Client: How does a binder satisfy a strand's exposed backbone while covering nonpolar side chains bordered by acidic loops? That is the problem at this site on a universal stress protein from Halobacteria.

The target: MYTDVLLATDGSRTAREAMDHAIALATAHDATLHAVYVVETRTAYDNAIVDPETVRENLRREGEAATEAVRSAAGTGLEVVTDVRTGIPHEELLAYVAAEGIDLVVMGSTGRSTMKAVLLGSTASAVVEGAEVPVVLVGDATESEDAGTDAEAEPSGDDDASRPL

The starting 75-residue minibinder: RRLELRPINSPGGLGIEIYSDDPEDTVRVIPRLIERLRKVGPESEEGVEKEVDVESDEDIERAIREIAREFEENR

This is the structural model for those sequences.
Amino acid sequence: MYTDVLLATDGSRTAREAMDHAIALATAHDATLHAVYVVETRTAYDNAIVDPETVRENLRREGEAATEAVRSAAGTGLEVVTDVRTGIPHEELLAYVAAEGIDLVVMGSTGRSTMKAVLLGSTASAVVEGAEVPVVLVGDATESEDAGTDAEAEPSGDDDASRPL
Amino acid sequence: RRLELRPINSPGGLGIEIYSDDPEDTVRVIPRLIERLRKVGPESEEGVEKEVDVESDEDIERAIREIAREFEENR
């Protein structure tokens, strides 16, 4: 079915959840898993004219850590290719898809706990529209925050509202 | 157990957002859903959240079929 799966990772929590899903998909299809991290130098450092080496080193280290985590999690049974690139995230990812013959993209997305992701991130949207291959967006599955709906556990029988809330 | 997902099927491309901490949900559901949605073709509406019962393969297949039918006959 799939032969080459791209995992776009930025080391974030959502990207780490996407990693687990990408590994599972690639393993199930005996596909090569490509873990790609894009160093976006135009964000907070677009105006950092005098110290590009320090910025590159920090971001490269982050990219190496993120892609190394994928290789470590995948184990020895899956072929993993890692790459750290510099540029505009969706442009680098789309170029990788075309150059390496990727047939499935996996990446993280941001979602709301009550209504699920209403807005797709701009990188994810651009990749979905430009990749010409399917994109799996892994949202935040954590509901442990306060999904409990019966917050009326105010002990109305309790006589004292000494609790702060 | 139910899996929450949100298909995004537009003229530009197909995306599926999935909310699960169990990668087996993705393995069991997403490839089949992708295949079905590509047969239906893109729809004009923004993605709508769906819930898929993932207790058995029969439940998964039924849910995927219903999602694809909804996209095809969307109002």

Consultant: The binder's second strand pairs with target Val135, Leu137 and Gly139, while its first helix lies against the target helix carrying His21 and Leu25. Every structure and binding effect here is a model's prediction, with no assay behind it.

Client: Does the binder variant with Arg6→Val and Gly12→Val enhance binding?

Consultant: No, predicted binding falls sharply. Binder position 6 loses its faint contact with target Val118, and Val12 only grazes the target stretch from Glu129 to Glu132. A nonpolar side chain may suit that acidic neighbourhood poorly. The start remains the running best.

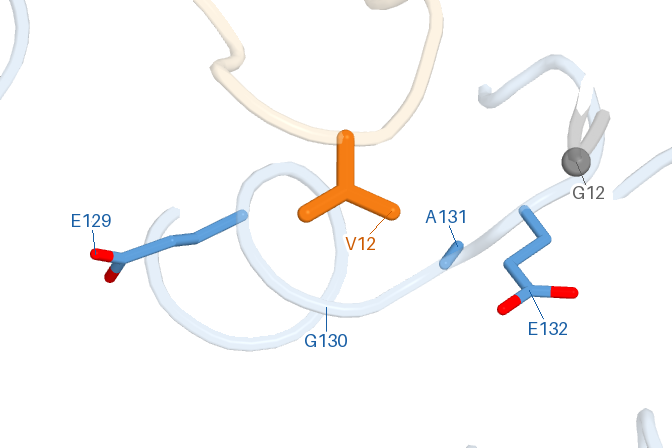
Gly12→Val near target Glu129 and Glu132, with the old side chain gray, the new one orange and target residues blue. The close-ups each come from a single predicted structure, whose polar contacts are dashed; the discussion ignores those that don't recur across predictions.

Client: Do Leu3→Ile and Glu4→Arg disrupt association?

Consultant: No, modelled association is promoted, and this becomes the running best. Both sit in the binder's first strand, previously without lasting target contact. Ile3 still has none, while Arg4 reaches target Ser144. Reversing the charge plausibly suits this acidic region, though neither substitution is isolated.

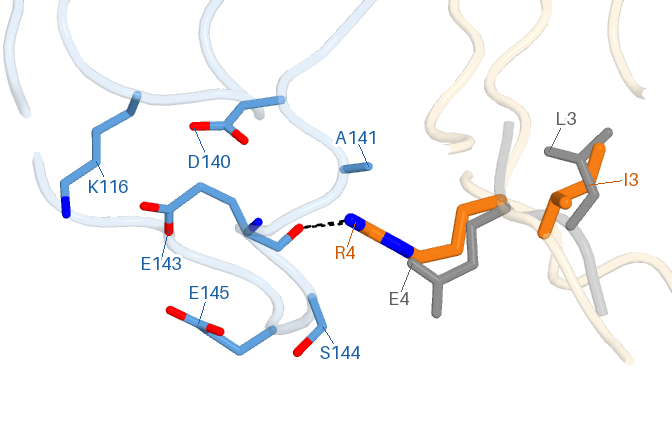
Glu4→Arg and Leu3→Ile, with target Glu143, Ser144 and Glu145.

Client: Is Ile16→Thr with Ser20→Phe a downgrade from the running best?

Consultant: Yes, a large predicted downgrade. Binder Thr16 keeps the strand pairing but offers less nonpolar surface. In the following loop, Phe20 loses the backbone hydrogen bond to target His21, and farther along, Arg38 leaves target Pro134.

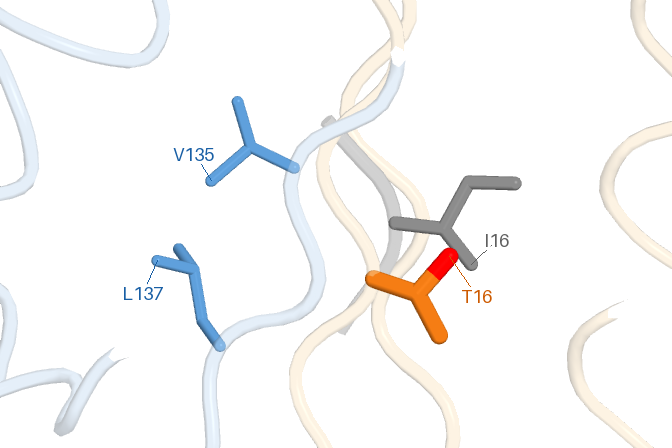
Ile16→Thr beside target Val135 and Leu137.

Client: Would Gly12→Asn with Arg38→Val be a gain or a loss?

Consultant: Neither, by prediction, so neither substitution is kept. Binder Asn12 hydrogen-bonds to the backbone of target Glu129, while the shorter Val38 no longer reaches target Pro134. The effects may cancel, or both may be small.

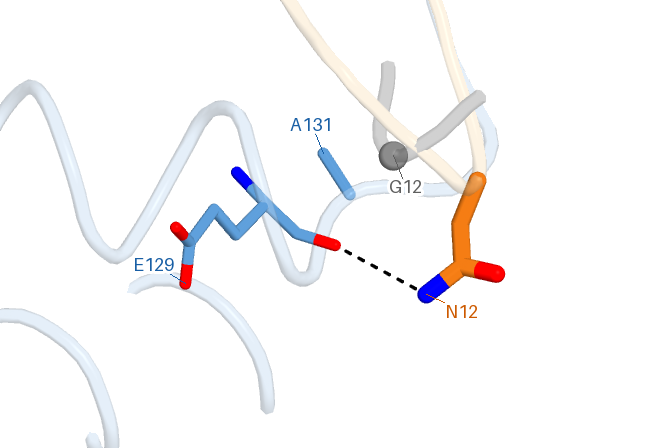
Gly12→Asn near target Glu129 and Ala131.

Client: Categorise Leu14→Ile, Glu17→Leu, Ser20→Asn and Asp21→Leu together: affinity-enhancing, reducing or neutral?

Consultant: Strongly affinity-reducing, as computed. Binder Ile14 stays paired, but Leu17 trades a hydrogen bond with target Ser109 for contact with target Leu119. The backbone bond to target His21 moves from binder position 20 to 21. Losing the polar anchor or rearranging the loop could be responsible.

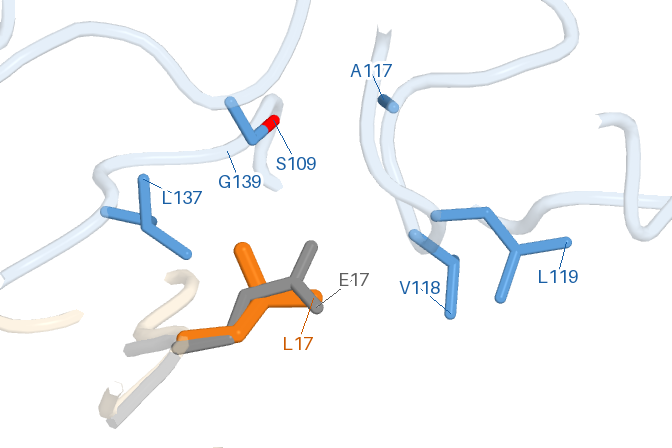
Glu17→Leu among target Ser109, Leu119 and Leu137.

Client: Do Gly13→Phe, Ile16→Tyr, Glu17→Trp and Pro23→Leu tend to improve or spoil binding?

Consultant: They are expected to spoil it badly, with no reliable bound arrangement emerging. Three new aromatics may crowd the pairing strand, and the binder gives up the proline that rests on target Asp20 and His21.

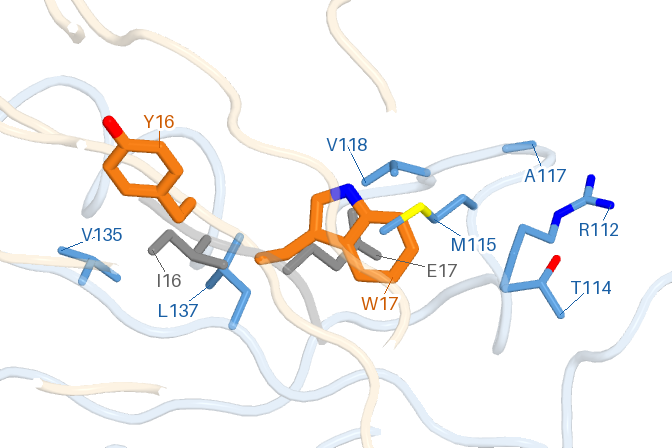
Glu17→Trp and Ile16→Tyr, with target Val118, Val135 and Leu137.

Client: Does Ile34→Thr with Arg38→Val enhance binding?

Consultant: No, it reduces predicted binding. On the binder helix, Thr34 still meets target Pro134 and adds a hydrogen bond to target Tyr2, but Val38 hardly reaches that proline. Since Arg38→Val also appears in a neutral variant, suspicion falls on losing isoleucine's nonpolar bulk.

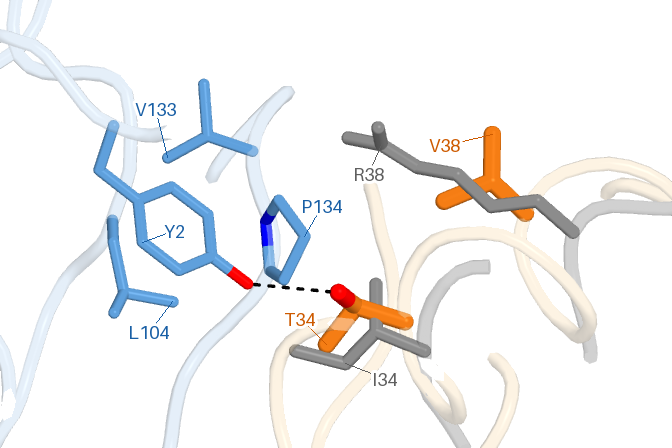
Ile34→Thr and Arg38→Val near target Tyr2 and Pro134.

Client: Do Arg6→Lys, Ile8→Ala, Ile16→Tyr and Asp22→Pro disrupt association?

Consultant: Yes, severely in the model, which cannot place the binder with confidence. Binder positions 6, 8 and 22 previously only brush the target, whereas 16 pairs with target Val135 and Leu137. Tyrosine there again accompanies failure, hinting at limited room.

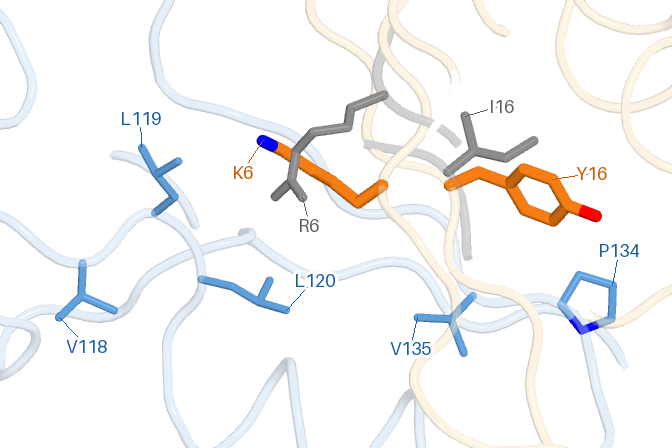
Ile16→Tyr and Arg6→Lys, with target Val118, Leu120 and Val135.

Client: Should Pro23→His with Thr26→Leu count as a downgrade?

Consultant: Yes, a steep predicted one. Binder His23 keeps proline's partners and adds target Ala24, but Leu26 loses both the hydrogen bond to target His21 and contact with target Leu25. Extra packing elsewhere, against target Val136, apparently cannot compensate.

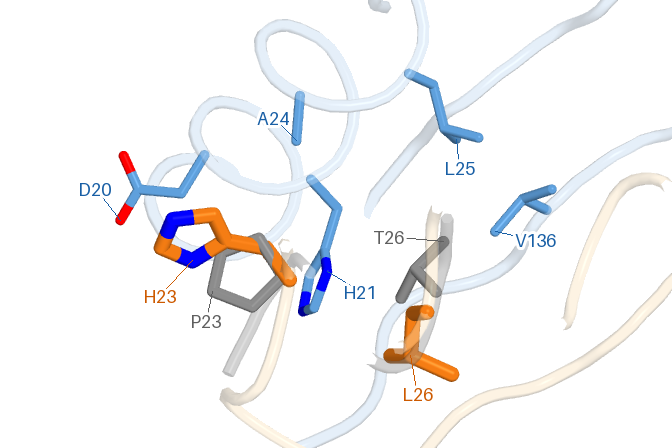
Pro23→His and Thr26→Leu against target Asp20, His21, Ala24 and Leu25.

Client: Would Arg6→Leu, Glu17→Ile, Ile18→Leu and Pro31→Ile be a gain or a loss?

Consultant: A computed loss. Binder Leu6 and Ile17 find target Leu119, and Leu18 keeps its strand pairing. However, the hydrogen bond to target Ser109 disappears, and Ile31 lacks proline's contact with target His29. Added nonpolar contact seems a poor exchange for these.

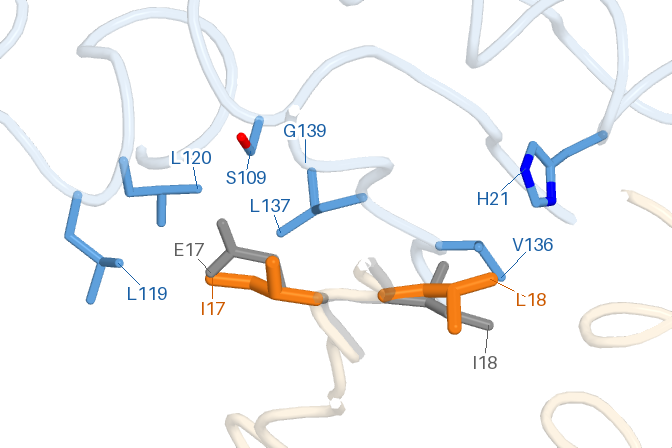
Glu17→Ile and Ile18→Leu, with target His21, Ser109 and Leu119.

Client: How would you categorise Gly12→Asn with Tyr19→His?

Consultant: Affinity-neutral in the model, leaving the running best unchanged. Binder Asn12 again bonds to target Glu129's backbone. His19 stays against target Gly139 and swaps tyrosine's hydrogen bond to the target backbone at Ala117 for one at Asp140, perhaps an even trade.

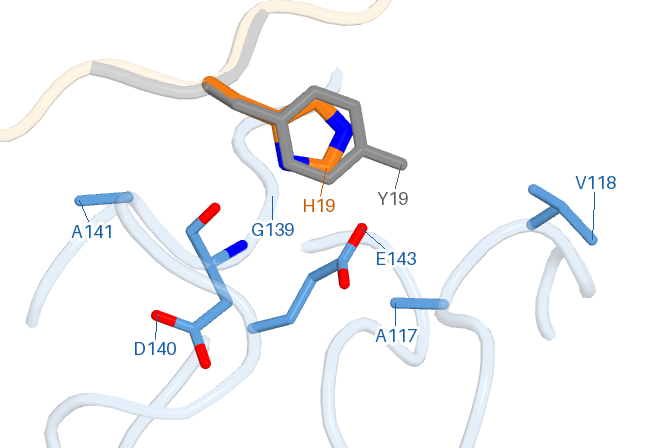
Tyr19→His near target Ala117, Gly139 and Asp140.

Client: Do Gly12→Ser, Tyr19→Phe, Ser20→Thr and Ile30→Val improve or spoil binding?

Consultant: They improve predicted binding, and all four join the running best. Binder Ser12 and Val30 turn glancing contacts into packing against target Glu129 and Val136, respectively. Thr20 preserves the backbone bond to target His21, while Phe19 stays on target Gly139 without tyrosine's hydrogen bond. These modest changes may refine the fit, but none can be credited alone.

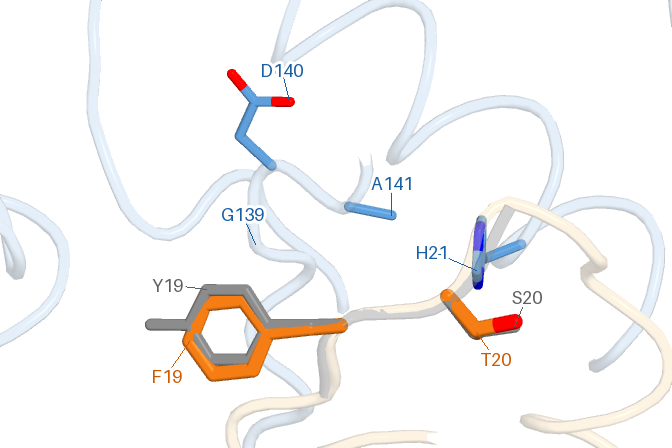
Tyr19→Phe and Ser20→Thr beside target His21 and Gly139.

Client: Does combining Ser12→Ala, Ile16→Leu, Ile18→Val and Val27→Arg enhance binding?

Consultant: No, modelled binding drops greatly. Strand pairing survives, but binder Ala12 loosens from target Glu129, Arg27 exchanges target Leu25 for Ala28, and binder Pro31 loses target Tyr2. A long, charged side chain may sit awkwardly on that nonpolar helix face.

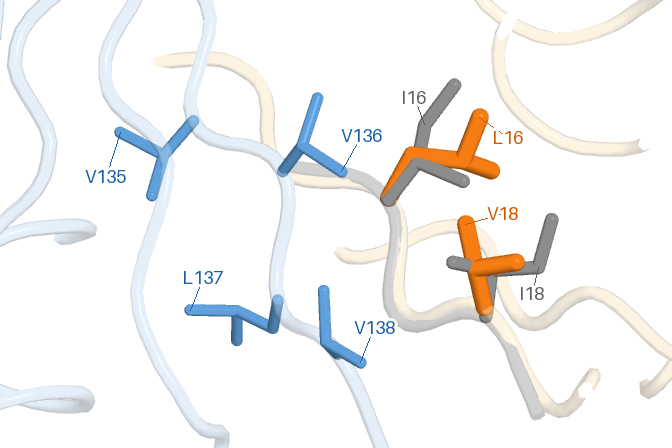
Ile18→Val and Ile16→Leu along target Val135 to Val138.

Client: Do Asp21→Glu and Gly47→Val disrupt association?

Consultant: Yes, predicted association is heavily disrupted. The binder shifts, losing Ser12's contact with target Glu129 and Thr20's bond to target His21. Its Glu21 only skims the target and Val47 has no stable contact, so their own contacts explain little. Valine might strain a loop that needs glycine's flexibility.

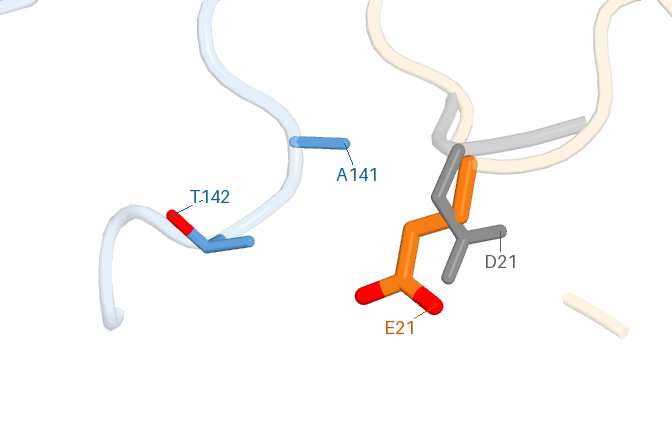
Asp21→Glu near target Ala141 and Thr142.

Client: Is Ile18→Val with Ser44→Arg a downgrade?

Consultant: Yes, a predicted downgrade. Binder Val18 keeps its backbone bonds and touches target Val138, while loop position 44 stays clear of the target. Binder Ser12 slips off target Glu129, but the cause is unclear.

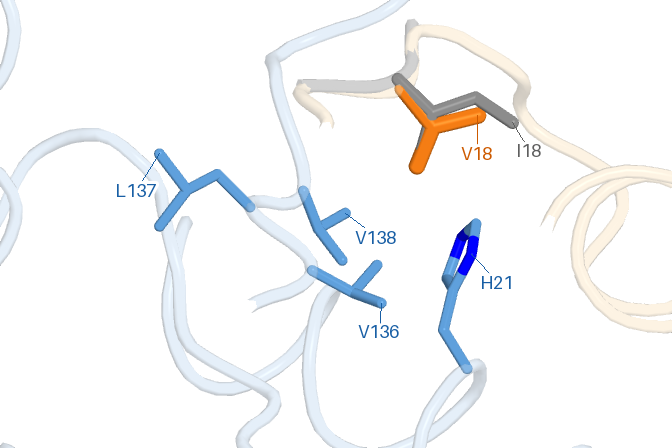
Ile18→Val beside target Leu137 and Val138.

Client: Would Ile18→Val with Asp21→Glu be a gain or a loss?

Consultant: Neither, as computed, so the running best stands. Binder Val18 stays paired and Glu21 stays peripheral, although Thr20's bond to target His21 is lost. Tolerance of this pair points to Gly47→Val and Ser44→Arg in the previous two losses, without proving it.

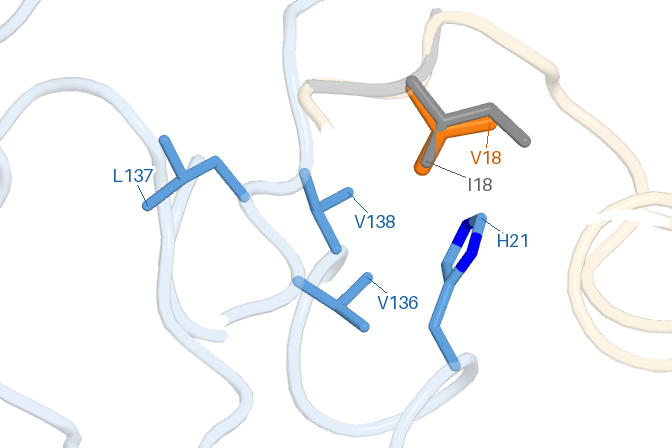
Ile18→Val, with target His21, Val136 and Val138.

Client: Categorise Ser12→Leu, Ile18→Val, Glu35→Leu and Asp57→Lys together.

Consultant: Strongly affinity-reducing by prediction, with no dependable complex to inspect. Leucine replaces the binder serine beside target Glu129, echoing earlier losses with nonpolar residues there. Binder Glu35 and Asp57 have no lasting target contacts to lose, so any harm might come through their helices.

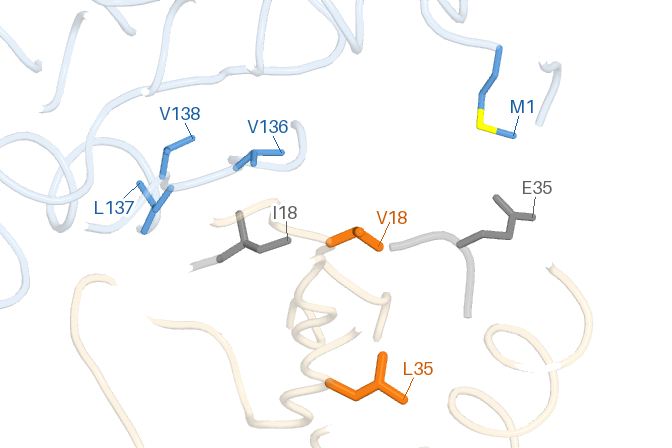
Ile18→Val and Glu35→Leu, with target Met1, Val136 and Val138.

Client: Which design is best overall?

Consultant: The one carrying Leu3→Ile, Glu4→Arg, Gly12→Ser, Tyr19→Phe, Ser20→Thr and Ile30→Val. It is predicted to bind far better than the start, with a confidently modelled interface.

Its sequence: RRIRLRPINSPSGLGIEIFTDDPEDTVRVVPRLIERLRKVGPESEEGVEKEVDVESDEDIERAIREIAREFEENR

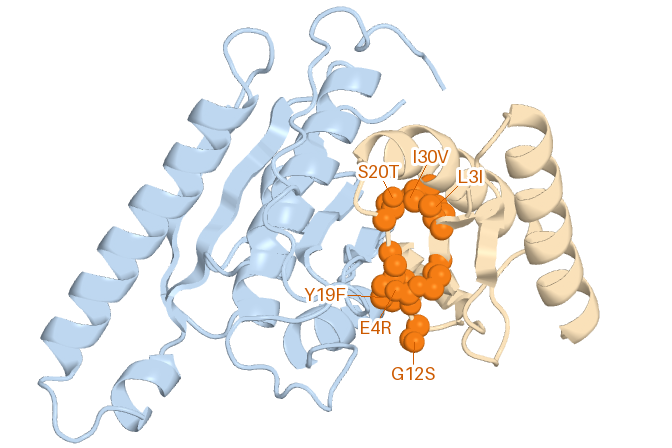
The final complex, with the target pale blue, the binder pale orange and side chains that differ from the start as orange spheres.

Client: What does this target want from a binder?

Consultant: The predictions favor a strand whose positions 14, 16 and 18 pair with target Val135, Leu137 and Gly139 and carry aliphatic side chains, with isoleucine at 16. Side chains seem to matter, since several poor variants keep the pairing intact. Polar anchors accompany it: binder Glu17 for target Ser109, and binder Thr26 plus a small residue at 20 for target His21.

On the binder helix, they favor compact nonpolar residues: Pro23, Val27 and Pro31 against the target helix, Val30 on target Val136 and Ile34 on target Pro134. At the binder's edges, they lean toward a small polar residue at 12, an aromatic at 19 and arginine at 4.

They disfavor variants with tyrosine at binder position 16, nonpolar replacements at 12, 17 or 26, or arginine at 27, and even substitutions in loops outside the interface may cost. Because these substitutions all come in groups, each preference remains an inference.